Antibody Fv variants against a Brevibacillus XkdN-like protein

Target, the XkdN-like protein or one domain of it: MTDDLLKALLDADKKPEKEVPLKRFGTFRIRALDDQEIEDSQERATFGKTVDQTKKALIMIQKATIEPDWSHPDLLAKYETQDPVKVVEKTLLPGERIKLVSEILDLSGYDIGTAVDQVKN

Starting Fv: VH: QVQLVQSGAEVKKPGSSVKVSCKASGGTDSSGLVSWVRQAPGQGLEYLGWILTTEDKTKYNEKFKGRVTITADKSTSTAYMELSSLRSEDTAVYYCARNSLRRPEGFGLDYWGQGTMVTVSS VL: DVVMTQSPLSLPVTLGQPASISCRSSQSVATSDGESNLYWFQQRPGQSPRRLIYKVSNRSSGVPDRFSGSGSGTDFTLKISRVEAEDVGVYYCMQLMHDPPTFGQGTKLEIK

The heavy chain meets a helix and loop running from target Pro73 to Glu80, while the light chain covers the loop at target Gln82 and Asp83 and the helical residues Pro84, Val85 and Gln62. Binder residues are marked heavy or light, and all others belong to the target. Numbering is sequential along each chain. Every structure and binding effect described here is computed, not measured. Each step alters the template, the best design so far.

Step 1 changes heavy glycine 32 to asparagine, heavy lysine 57 to tyrosine, light serine 32 to asparagine and light methionine 97 to leucine. Predicted engagement of the target wanes sharply, and no reliable pose emerges. Tyrosine cannot keep the salt bridge from heavy Lys57 to Glu80, one possible cause among four changes.

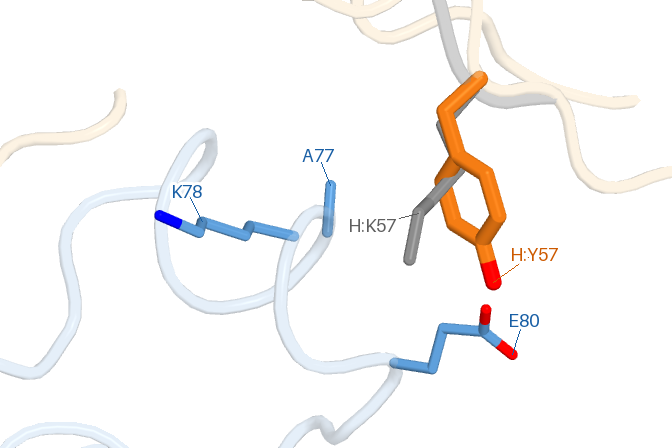
Heavy lysine 57 to tyrosine, overlaid near Ala77, Lys78 and Glu80, with the old side chain gray, the new orange and target residues blue. The close-ups each come from a single predicted structure, whose polar contacts are dashed; a bond that most other predictions lack is treated as absent in the text.

Step 2 changes light aspartate 33 to phenylalanine and light glycine 34 to tyrosine. The variant shows greatly reduced predicted binding and cannot be placed with confidence. Light Asp33 hydrogen-bonds to Gln62 in the template, and two aromatic rings may crowd this polar contact.

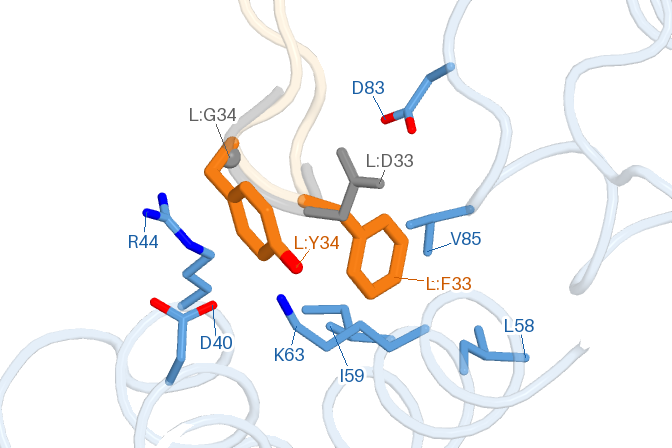
Light aspartate 33 to phenylalanine and glycine 34 to tyrosine, overlaid near Arg44, Ile59 and Val85.

Step 3 changes heavy glycine 32 to asparagine, heavy leucine 33 to tryptophan and heavy phenylalanine 107 to histidine. This binder is predicted to stick far better and becomes the template. In CDR-H1, asparagine makes backbone and side-chain hydrogen bonds to Asp74, which glycine only grazed. The broad tryptophan ring keeps leucine's contact with Pro73 and also reaches Ala77 and Gln82. In CDR-H3, histidine trades packing against Pro73 for a hydrogen bond to Gln82. Fuller coverage of the helix plausibly helps, though no change is isolated.

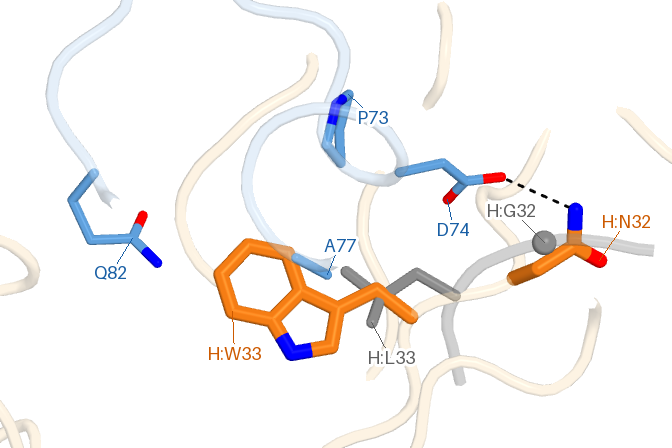
Heavy leucine 33 to tryptophan and glycine 32 to asparagine, with Pro73, Asp74, Ala77 and Gln82.

Step 4 changes heavy glycine 106 to threonine and light asparagine 37 to serine. Modelled engagement falls steeply, leaving no dependable pose. Serine may be too short for asparagine's hydrogen bond to the Gln82 backbone, and threonine may strain CDR-H3 beside Pro73.

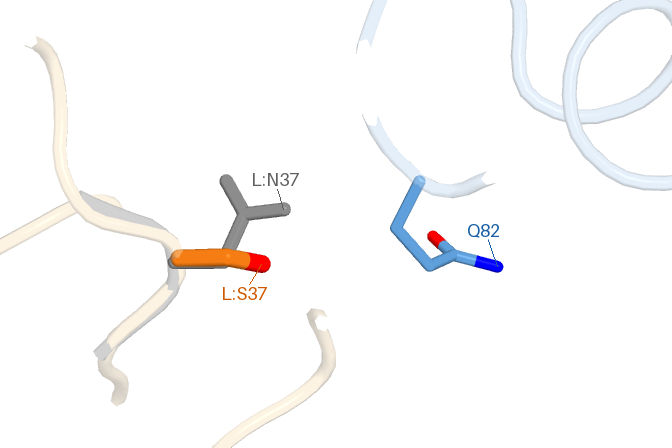
Light asparagine 37 to serine, overlaid near Gln82.

Step 5 changes heavy lysine 59 to histidine, light serine 32 to valine and light aspartate 33 to asparagine. The variant shows much weaker computed binding and an uncertain pose. Valine lacks the hydroxyl that serine offers Asp83, and mostly neutral histidine probably forfeits lysine's salt bridge to Glu80.

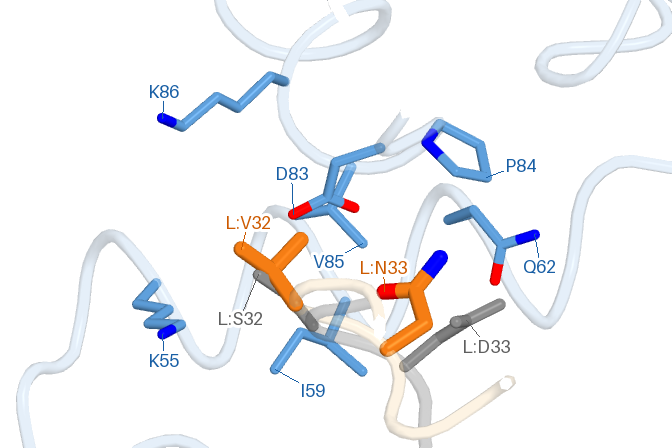
Light serine 32 to valine and aspartate 33 to asparagine, overlaid near Gln62, Asp83 and Val85.

Step 6 changes light aspartate 33 to phenylalanine and light glycine 34 to glutamate. The binder is expected to hold far worse than the template, and its placement is unresolved. Phenylalanine cannot supply the side-chain hydrogen bond to Gln62, and any attraction between glutamate and nearby Arg44 apparently fails to compensate.

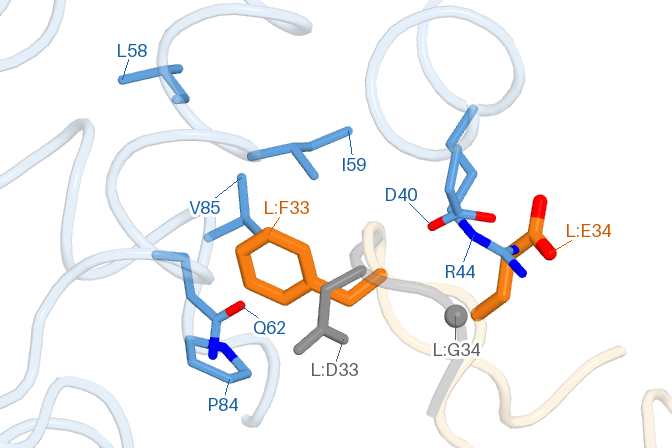
Light aspartate 33 to phenylalanine and glycine 34 to glutamate, overlaid near Arg44, Gln62 and Val85.

Step 7 changes heavy tryptophan 33 to leucine, heavy asparagine 99 to aspartate and light leucine 96 to valine. Predicted engagement drops heavily, without a trustworthy pose. The smaller side chains probably cover Ala77 and Gln82 less well, while aspartate would put a charge against nonpolar Pro73.

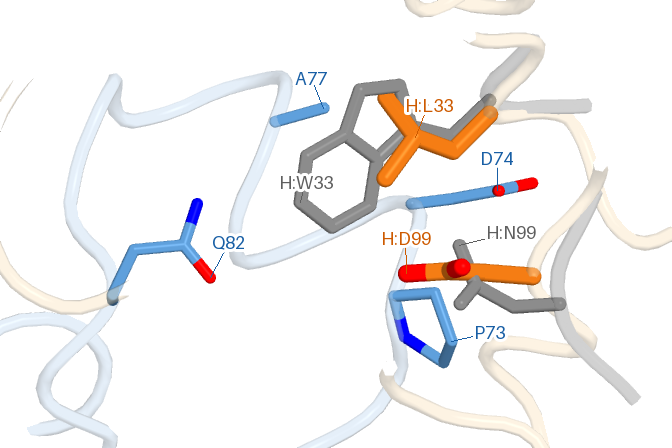
Heavy tryptophan 33 to leucine and asparagine 99 to aspartate, overlaid near Pro73, Ala77 and Gln82.

Step 8 changes heavy tryptophan 33 and heavy asparagine 99 to glycine. The variant shows far lower predicted binding. Without side chains, both positions let go of Pro73, and tryptophan's packing against Ala77 and Gln82 disappears. Heavy Lys59 also loses its salt bridge to Glu80, suggesting that the loosening spreads.

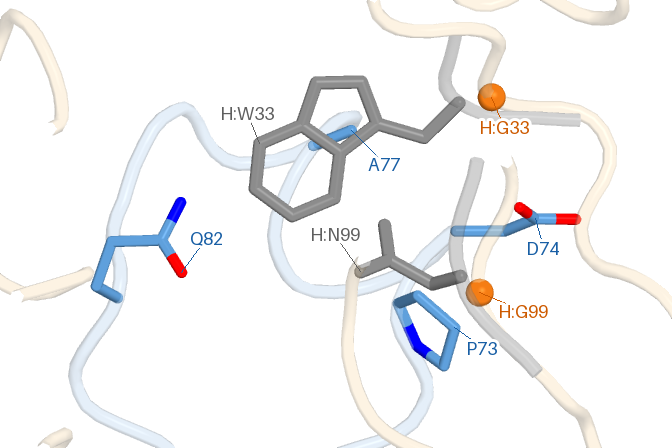
Heavy tryptophan 33 and asparagine 99 to glycine, with Pro73, Asp74, Ala77 and Gln82.

Step 9 changes heavy serine 31 to asparagine, light aspartate 33 to asparagine, light asparagine 37 to aspartate and light leucine 96 to isoleucine. As modelled, this binder sticks far worse and sits differently. These positions give up their contacts with Pro73, Gln62 and Gln82, and the three light residues lie instead by Glu39, Phe47 and Gly48. The lost hydrogen bonds may help orient the template.

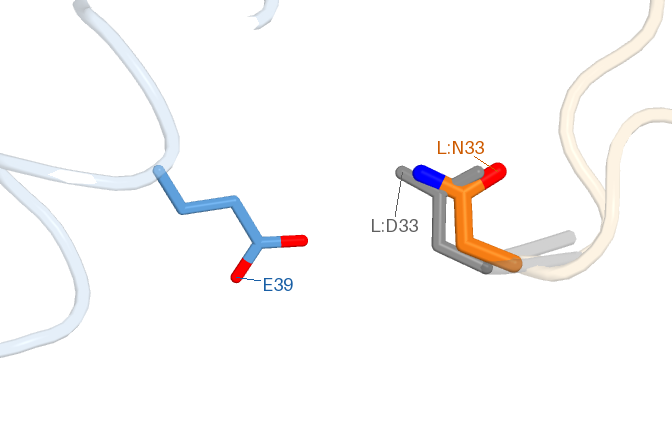
Light aspartate 33 to asparagine near Glu39, with the template overlaid.

Step 10 changes heavy tryptophan 33 to leucine, heavy asparagine 99 to threonine and heavy arginine 103 to proline. Computed engagement weakens greatly, and no pose is convincing. Besides the loss of the tryptophan ring, proline removes the charge that pairs with Asp69 and may reshape CDR-H3.

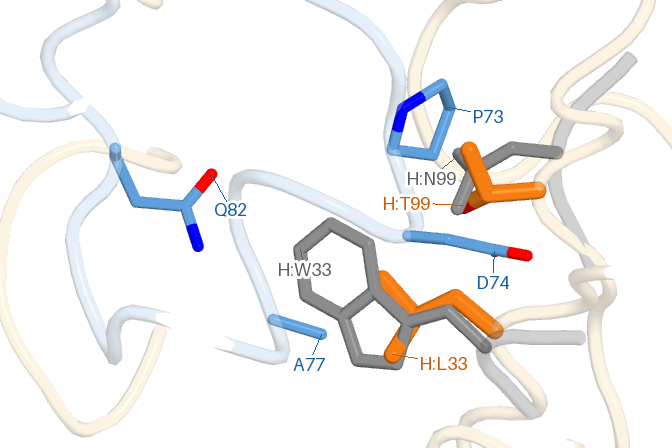
Heavy tryptophan 33 to leucine and asparagine 99 to threonine, overlaid near Pro73, Ala77 and Gln82.

Step 11 changes heavy asparagine 32 to glycine, heavy tryptophan 33 to leucine and light threonine 31 to aspartate. The variant shows sharply reduced predicted binding. Glycine loses both hydrogen bonds to Asp74, and leucine misses Pro73, Ala77 and Gln82. Light Asp31 keeps Pro84 but leaves Asp83, perhaps through charge repulsion. New bonds elsewhere to His72, Asp74 and Arg44 do not make up the difference.

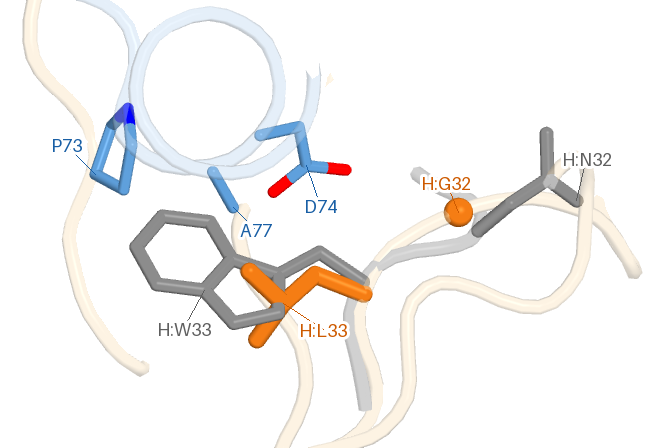
Heavy tryptophan 33 to leucine and asparagine 32 to glycine near Pro73, Asp74 and Ala77, with the template overlaid.

Step 12 changes heavy lysine 57 to tryptophan and light serine 32 to isoleucine. The binder is predicted to adhere far worse, with no settled placement. Both changes put hydrophobic bulk where a polar side chain meets a carboxylate, probably depriving Glu80 and Asp83 of partners.

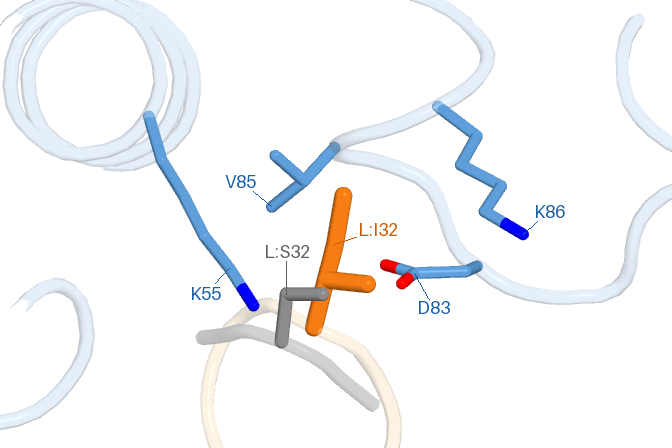
Light serine 32 to isoleucine, overlaid near Lys55, Asp83, Val85 and Lys86.

Step 13 changes heavy lysine 59 to proline, light asparagine 37 to lysine and light methionine 97 to tyrosine. Expected engagement declines steeply, and the pose is doubtful. Both light positions touch Gln82 in the template, where larger residues may not fit, and proline cannot form the salt bridge to Glu80.

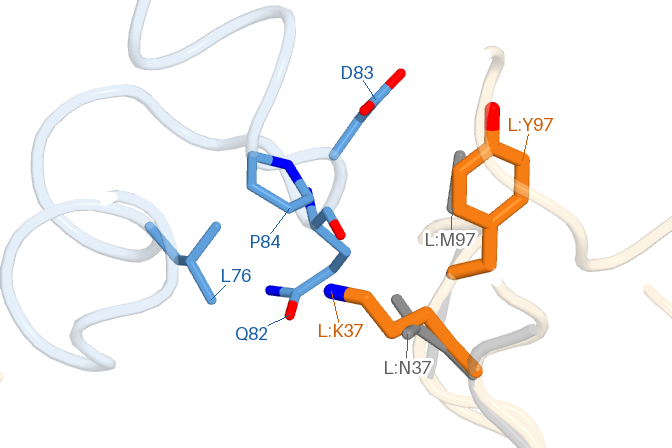
Light methionine 97 to tyrosine and asparagine 37 to lysine, overlaid near Leu76, Gln82 and Asp83.

Step 14 changes heavy leucine 101 to alanine and light alanine 30 to glutamate. The variant shows improved predicted binding and becomes the template. Light Glu30 forms a salt bridge with Arg44 where alanine had no lasting contact, and light Asp33 gains contacts with Lys63 and Val85. These gains may outweigh a lighter touch on His72 from heavy Ala101 and the lost backbone hydrogen bond from heavy Trp33 to Asp74, but neither change is tested alone.

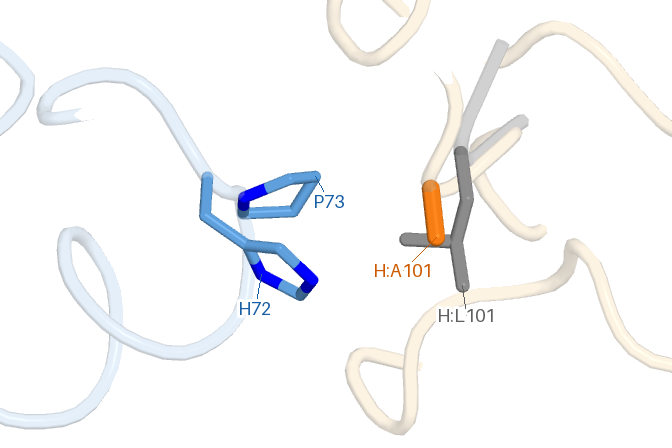
Heavy leucine 101 to alanine, with His72 and Pro73.

Step 15 changes heavy proline 104 to glycine and heavy histidine 107 to phenylalanine. This binder is computed to stick worse than the template. Glycine adds a backbone hydrogen bond to Asp69, but phenylalanine loses histidine's bond to Gln82 and only brushes that residue and Leu76. Heavy Glu55 also loses its salt bridge to Lys78.

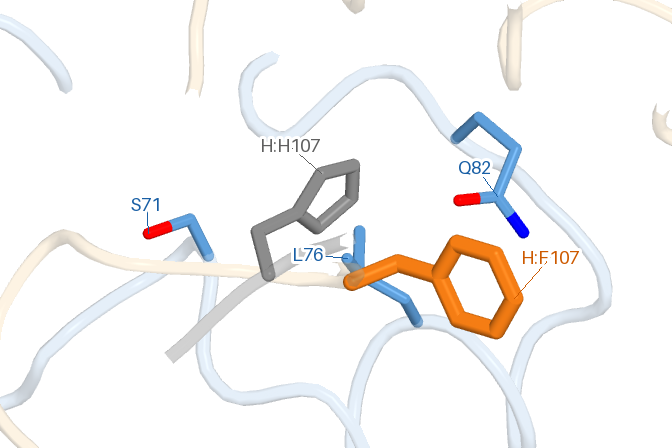
Heavy histidine 107 to phenylalanine, with Ser71, Leu76 and Gln82.

Step 16 changes heavy proline 104 to glycine, heavy histidine 107 to phenylalanine, light serine 36 to asparagine and light leucine 96 to threonine. Predicted engagement intensifies, and the variant becomes the template. Heavy Gly104 again bonds to Asp69, heavy Phe107 now rests against Gln82, and heavy Trp33 reaches Leu76. Only the light pair separates this from step 15, yet its own contacts do not explain the gain: light Asn36 has no steady partner, and light Thr96 largely withdraws from Gln82. The smaller threonine may make room for phenylalanine.

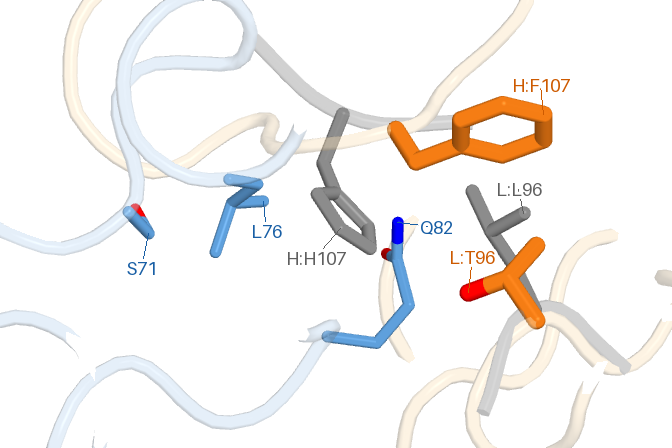
Heavy histidine 107 to phenylalanine and light leucine 96 to threonine, with Ser71, Leu76 and Gln82.

Step 17 changes heavy leucine 52 to valine, heavy phenylalanine 107 to tyrosine and light aspartate 33 to methionine. The variant shows much poorer modelled binding. In CDR-H2, the shorter valine merely skims Ala77, where leucine spans Asp74, Ala77 and Lys78, and heavy Glu55 parts from Lys78. Methionine exchanges hydrogen bonds to Gln62 and Lys63 for a backbone bond to Arg44, while tyrosine still lies against Gln82.

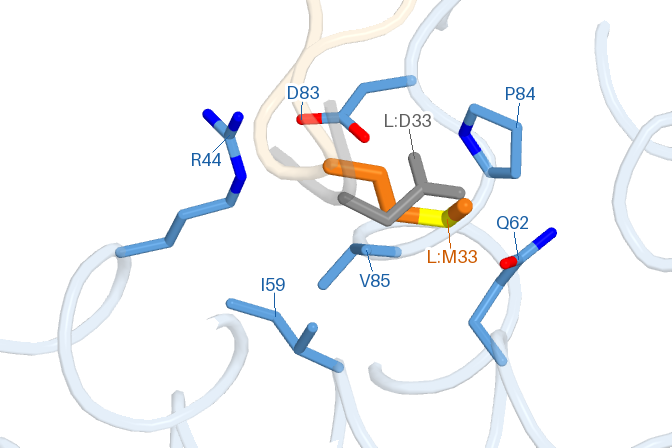
Light aspartate 33 to methionine, with Arg44, Gln62, Asp83 and Val85.

The best design overall comes from step 16, also carries the changes of steps 3 and 14, and is predicted to bind far better than the start, with a confidently modelled interface: VH: QVQLVQSGAEVKKPGSSVKVSCKASGGTDSSNWVSWVRQAPGQGLEYLGWILTTEDKTKYNEKFKGRVTITADKSTSTAYMELSSLRSEDTAVYYCARNSARRGEGFGLDYWGQGTMVTVSS VL: DVVMTQSPLSLPVTLGQPASISCRSSQSVETSDGENNLYWFQQRPGQSPRRLIYKVSNRSSGVPDRFSGSGSGTDFTLKISRVEAEDVGVYYCMQTMHDPPTFGQGTKLEIK

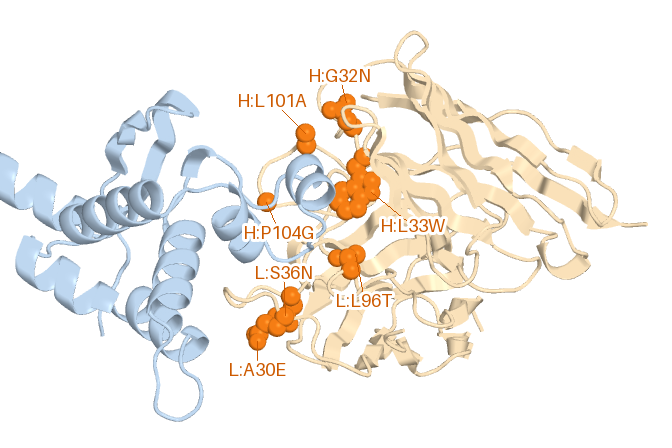
The whole final complex, target pale blue and binder pale orange, with side chains that differ from the start as orange spheres.

The predictions favor broad nonpolar cover of the helix from Pro73 to Lys78, supplied by heavy Trp33, Trp50 and Leu52, with polar partners around it. Heavy Asn32 bonds to Asp74, light Ser32 to Asp83, light Asp33 to Gln62 and light Asn37 to the Gln82 backbone, while heavy Arg103 and Gly104 hold the region around Asp69. Complementary charges pair heavy Lys57 with Glu80, heavy Glu55 with Lys78 and light Glu30 with Arg44. Heavy Gly104 and Phe107 are favored only when light Asn36 and Thr96 accompany them. Although every variant combines changes, the predictions argue against shrinking heavy Trp33, replacing the lysines facing Glu80, or putting hydrophobic side chains at light positions 32 and 33.